Client: The target is a START domain-containing protein from Halodesulfovibrio.

Target sequence: MNDSFFEIQQRDLAVLIEEHGETVTLTQNKADTPINMMISSVPDAPNWVREYRQRDETNWFVARVVGSDLPTGLSAKVAVTDSIGTKFTMQDFKPIGRPHNGKFVGYMLALVTNTRLGGL

Starting minibinder: MSVQERIHERLEKLAKENGFELKRFLLMEINDDGNIQYLIYIRLEEASVFAEYDKKTGKIENIRSAGYINEKVVKVFNEILEIVKEELQ

Computed backbone of the complex, before any changes:
């Protein structure tokens, strides 16, 4: 992959997320950052999520984000609040595509909600 | 000619034949220990579709569309997705 192809893919991913996603609040170390994400529900924990034990009330989601939009030092304690106030916690993350000069075009975030059905 | 370039050329031709201009085509491979998925994004003028293709299951999933969607555009998007699936098999 050459530099111009990486830039084209990153631009096109950003357009995809702008058209099909939403602006969310990413919270890390008590700092809030507005960021565009495309969040989709998934039936089960993604297979690339490390060391997670399934709970009956866990609802899984995958978010897609442009690599250059993420704050440096992304940690497993990241929280996401979507445009209607739904709160997620990030369980793990994975780069999209192959690295180019130590960078990735995008990332996938494995998100869960703590919503308990039937009692809350 | 790469698979990406071959797909792009086929999609441009199909769009033009149906009266559309192919504005954007994004195809991104995800490799994860034997799981190969593709992110697919296509924009035809003022309409777009996003989908995922899982090579292991052979299924196109998580289809989303935006913009000016009508029966003609849906038909072309479906044909485009079948071409992409065929080329990635």

Consultant: Every structure and outcome here comes from comparing computed predictions, not from measurement.

Client: What do the binder changes L26H and A66H do?

Consultant: Predicted affinity decreases sharply. L26, on strand 1, rests against target Q9, D12 and L13, while A66, on strand 5, grazes target E19 and H20. The variant cannot be placed reliably. Polar histidine may suit the leucine's site poorly, but either change could be responsible.

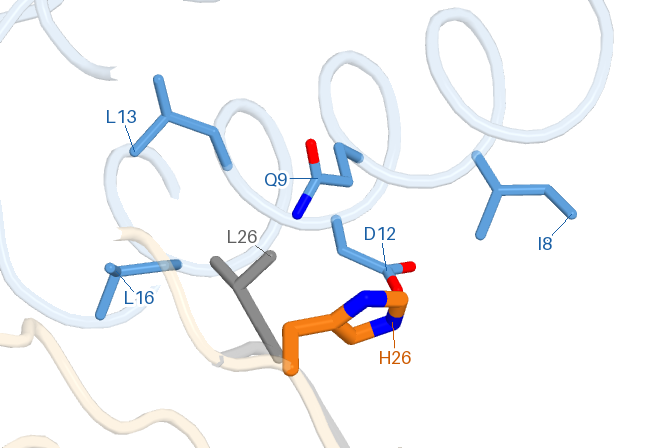
L26H, with the old side chain gray, the new one orange, and target residues including Q9, D12 and L13 blue. Throughout, dashed lines are the polar contacts of just the one model drawn; the text follows the consensus of the predictions, so the two can differ.

Client: What about L26I with L39W?

Consultant: Computed binding goes up, making this the running best. I26 meets target D12 and V15. On strand 2, W39 keeps the leucine's contacts with target R64 and I96 and adds L13 and M108. The larger ring plausibly fills more space, though credit belongs to the pair.

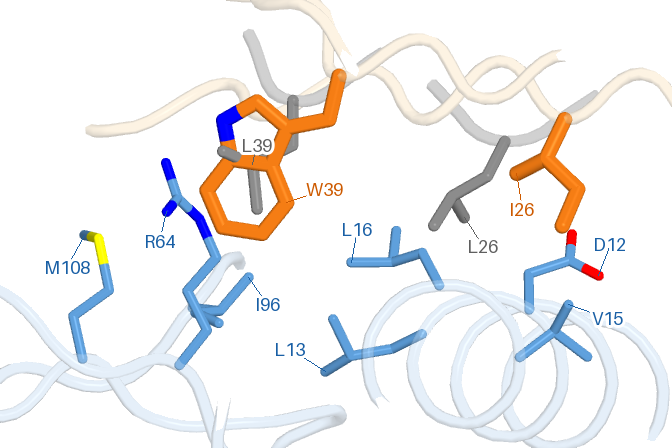
L39W and L26I among target D12, L13, V15, R64, I96 and M108.

Client: And W39Y with A66H?

Consultant: That is inferior by the score. Y39 hydrogen-bonds to target R64 but gives up L13, I96 and M108. H66 now leans on target H20, which may not repay the lost hydrophobic packing.

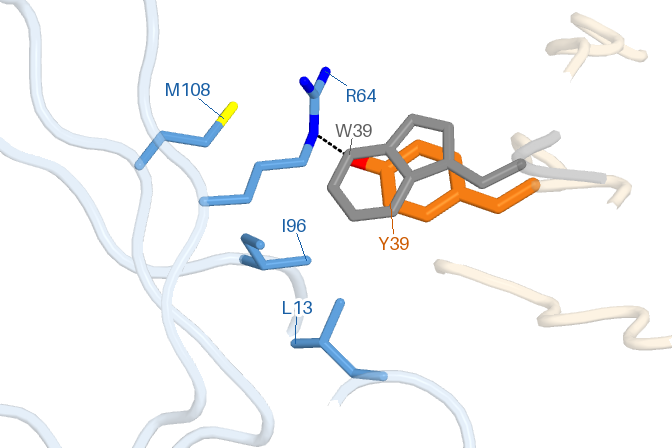
W39Y beside target L13, R64, I96 and M108.

Client: How do N31E and S65L fare?

Consultant: They are computed to be favorable, and both carry forward. Position 31, on strand 1, has no consistent partner before or after, and position 65, on strand 5, only brushes target H20. The contacts do not explain the gain.

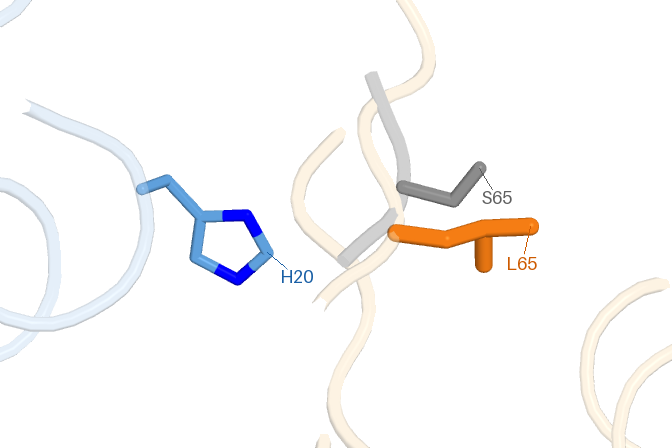
S65L near target H20.

Client: What happens in the round with S48V and A66D?

Consultant: Computed binding goes down steeply. S48, on strand 3, hydrogen-bonds to target E19 and H20; valine, lacking a hydroxyl, merely rests on H20. D66 hardly reaches that histidine, and its charge may be unwelcome near target E19. The binder also shifts.

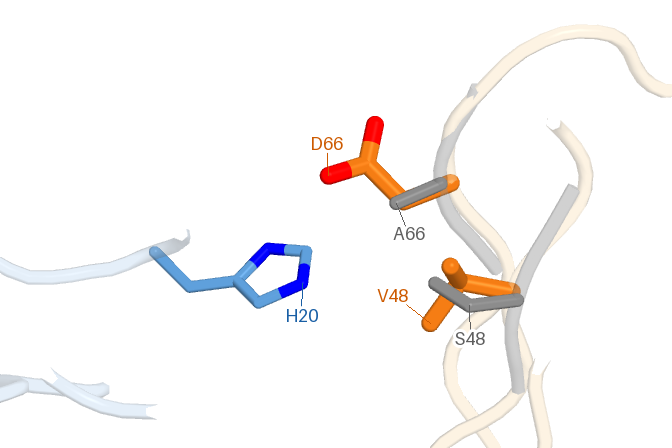
S48V and A66D around target H20.

Client: And V49Q with R64Q?

Consultant: The pair is far inferior by the score. Binder R64, on strand 5, hydrogen-bonds to target S40 and the backbone of H20 and I39. The shorter glutamine keeps the S40 bond but loses both backbone bonds, the likelier cost, since position 49 only skims the target either way.

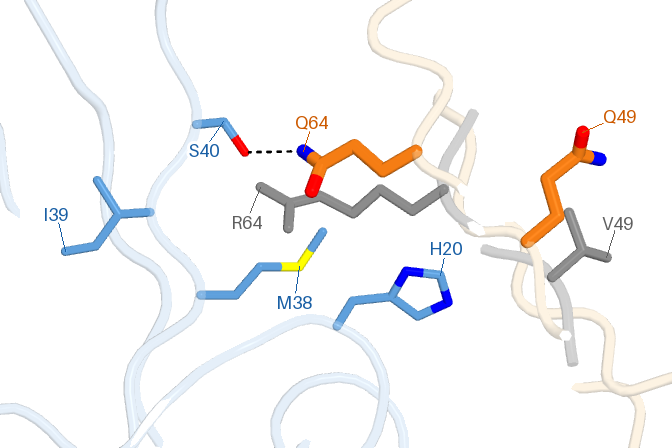
R64Q and V49Q with target H20, M38, I39 and S40.

Client: What follows from I30N and S48F?

Consultant: Predicted affinity decreases greatly. Phenylalanine replaces the serine's hydrogen bonds with packing against target H20, and the binder moves. Position 30, on strand 1, stays in marginal contact with target I96. Both replacements of S48 suggest its hydroxyl matters, though neither comes alone.

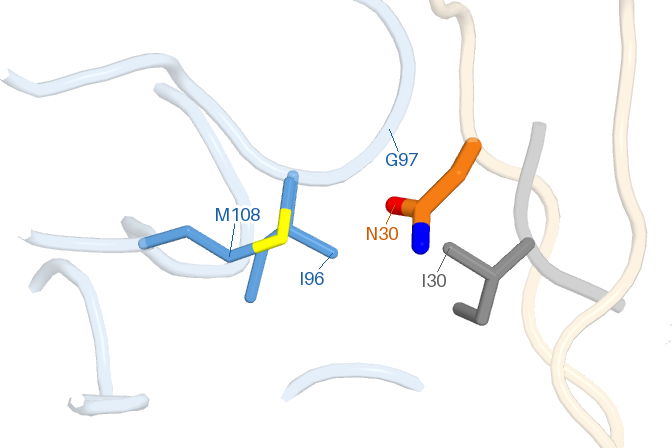
I30N near target I96, G97 and M108.

Client: How about R24L with Y41F?

Consultant: These are computed to be strongly unfavorable. Y41, on strand 2, contacts target V15, L16, E19 and H20, hydrogen-bonding to E19; phenylalanine retains only L16. L24, on strand 1, keeps target V15 and adds D12. The binder shifts, so the cause is hard to assign.

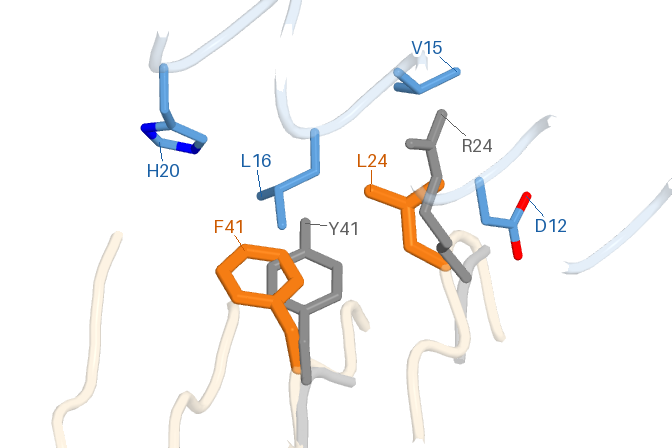
Y41F and R24L with target D12, V15, L16 and H20.

Client: And M28S with V49H?

Consultant: Computed binding goes far down, and no dependable binding arrangement emerges. M28, on strand 1, lies against target D12 and L13, whereas V49, on strand 3, scarcely meets the target. Serine may be too small and polar to cover that helix, though H49 could also contribute.

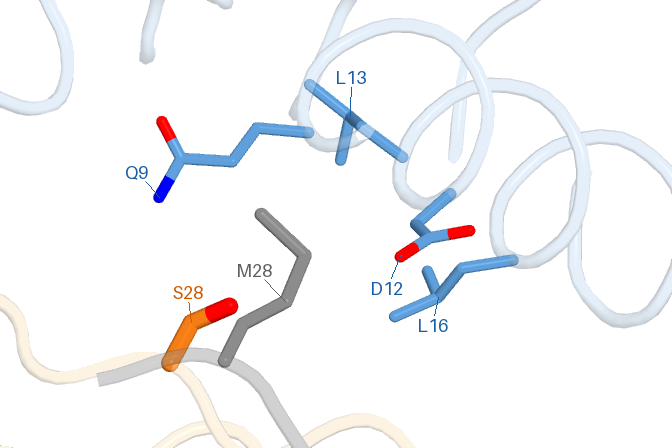
M28S facing target Q9, D12, L13 and L16.

Client: What do D33N and A66E give?

Consultant: A design much inferior by the score, again without a reliable placement. In the running best, loop residue D33 hydrogen-bonds to target N47. Disturbing that bond or bringing an acid near target E19 could be responsible.

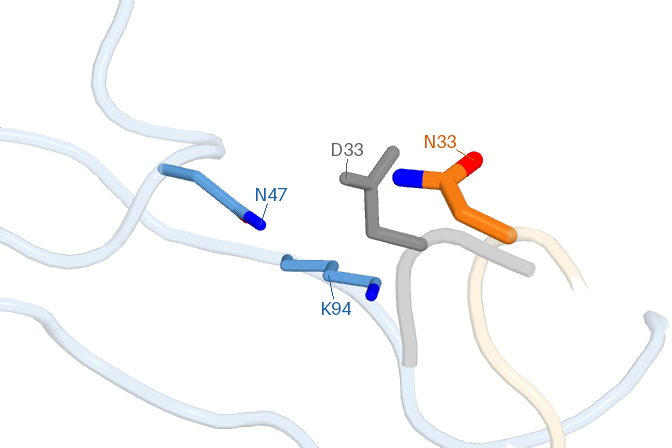
D33N near target N47 and K94.

Client: What about Y41L with L65T?

Consultant: Predicted affinity increases, and both join the running best. L41 packs against target L16 and E19, so the tyrosine's hydrogen bond appears dispensable. T65 remains peripheral. Binder R24 gains a salt bridge to target E19, and A66 settles against target H20, perhaps because the smaller leucine allows a closer fit.

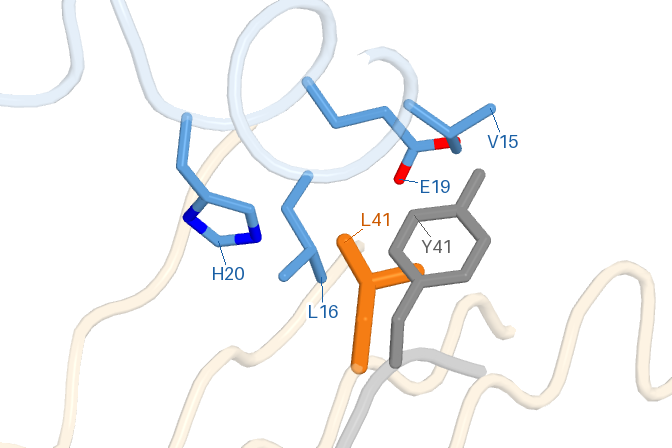
Y41L against target V15, L16, E19 and H20.

Client: And the round with V49Y and E52D?

Consultant: It is computed to be very unfavorable. D52, on strand 3, preserves the glutamate's salt bridge to target R64, and position 49 still only grazes target H20. Binder A66 loses its packing there, but the contacts hardly explain so large a drop.

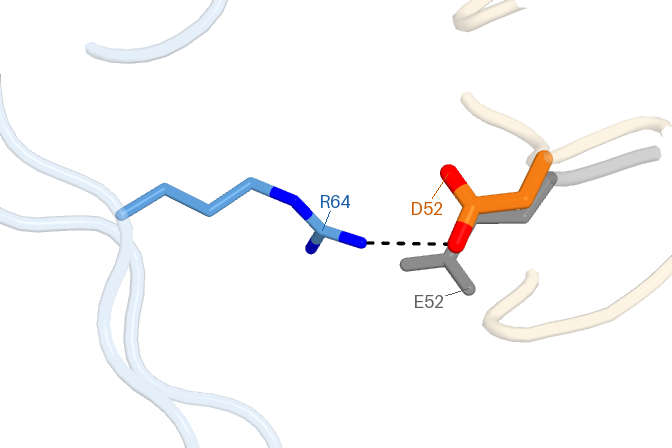
E52D beside target R64.

Client: How do E29R and R43Y compare?

Consultant: Computed binding goes down. R43, on strand 2, forms a salt bridge with target E19 that neutral tyrosine cannot, and binder R24 and S48 lose their bonds to E19 too. On strand 1, position 29 loses a backbone hydrogen bond to target Q9. Either loss may matter.

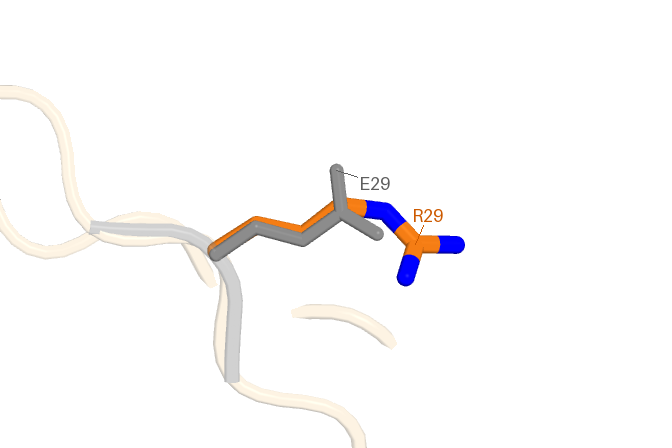
E29R, with no target residue close enough to draw.

Client: What about D32T with F50V?

Consultant: Predicted affinity decreases. T32, on strand 1, lacks the aspartate's salt bridge to target K94. On strand 3, V50 still touches target L16, H20 and M38 but, unlike phenylalanine, misses R64. Both charge and reach probably count.

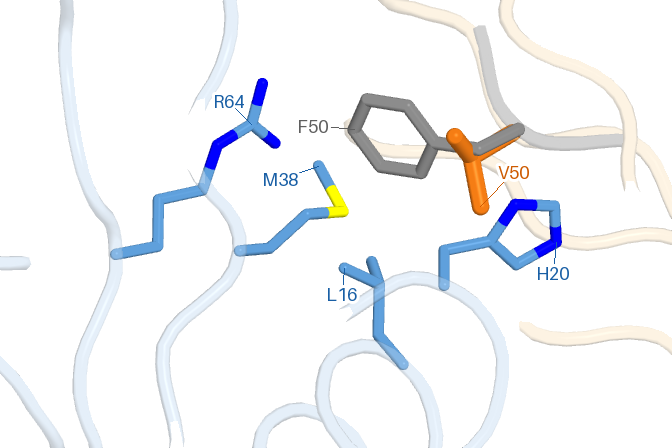
F50V among target L16, H20, M38 and R64.

Client: And E31K with L41V?

Consultant: They are far inferior by the score. In the running best, E31 now pairs with target R98; lysine reverses the charge, leaving a backbone hydrogen bond to target K94 instead. The shorter V41 keeps target L16 but loses E19, and the binder shifts.

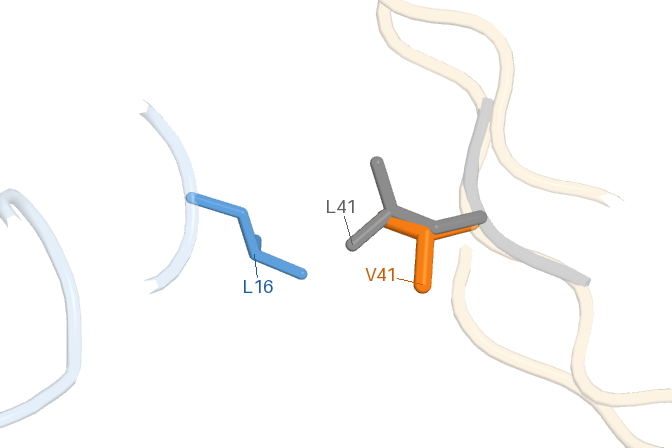
L41V beside target L16.

Client: What do I30N and L41R do?

Consultant: Computed binding goes down heavily, with the binder sitting differently. N30 loosens the isoleucine's packing against target I96, and R41 touches target L16 without pairing with E19. Both sites may prefer nonpolar side chains.

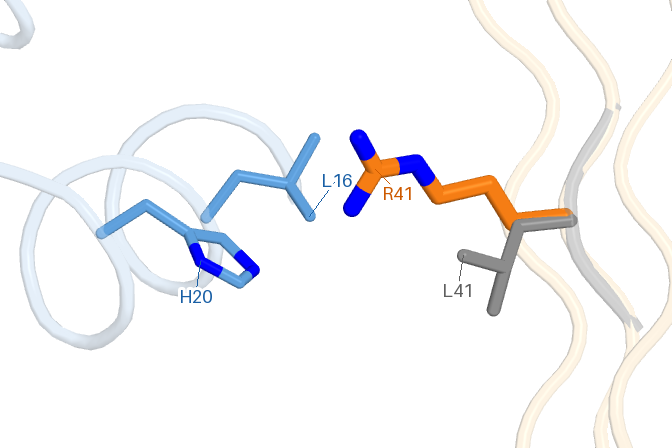
L41R near target L16 and H20.

Client: Which design is best overall?

Consultant: The one carrying L26I, N31E, L39W, Y41L and S65T. It is far superior to the start by the score, with a confidently predicted interface.

Its sequence: MSVQERIHERLEKLAKENGFELKRFILMEIEDDGNIQYWILIRLEEASVFAEYDKKTGKIENIRTAGYINEKVVKVFNEILEIVKEELQ

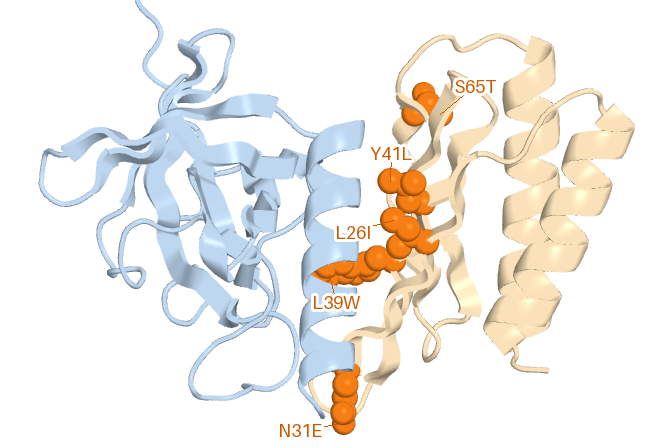
The whole complex, target pale blue and binder pale orange, with side chains that differ from the start as orange spheres.

Client: What does this target want from a binder?

Consultant: The predictions favor a hydrophobic sheet face: I26, M28 and L41 against the target helix spanning Q9 to H20, I30 against target I96, and large aromatics at 39 and 50 reaching from that helix to the target's strands.

Around it, they favor complementary polar groups: arginines at 24 and 43 for target E19, and acids at 31, 32 and 52 for target R98, K94 and R64, respectively. Binder S48 and R64 supply hydrogen bonds around target H20.

They disfavor polar replacements in the hydrophobic face, loss of the hydroxyl at 48, and larger residues at 49 or 66. Because the changes come in pairs, each single-position preference remains an inference.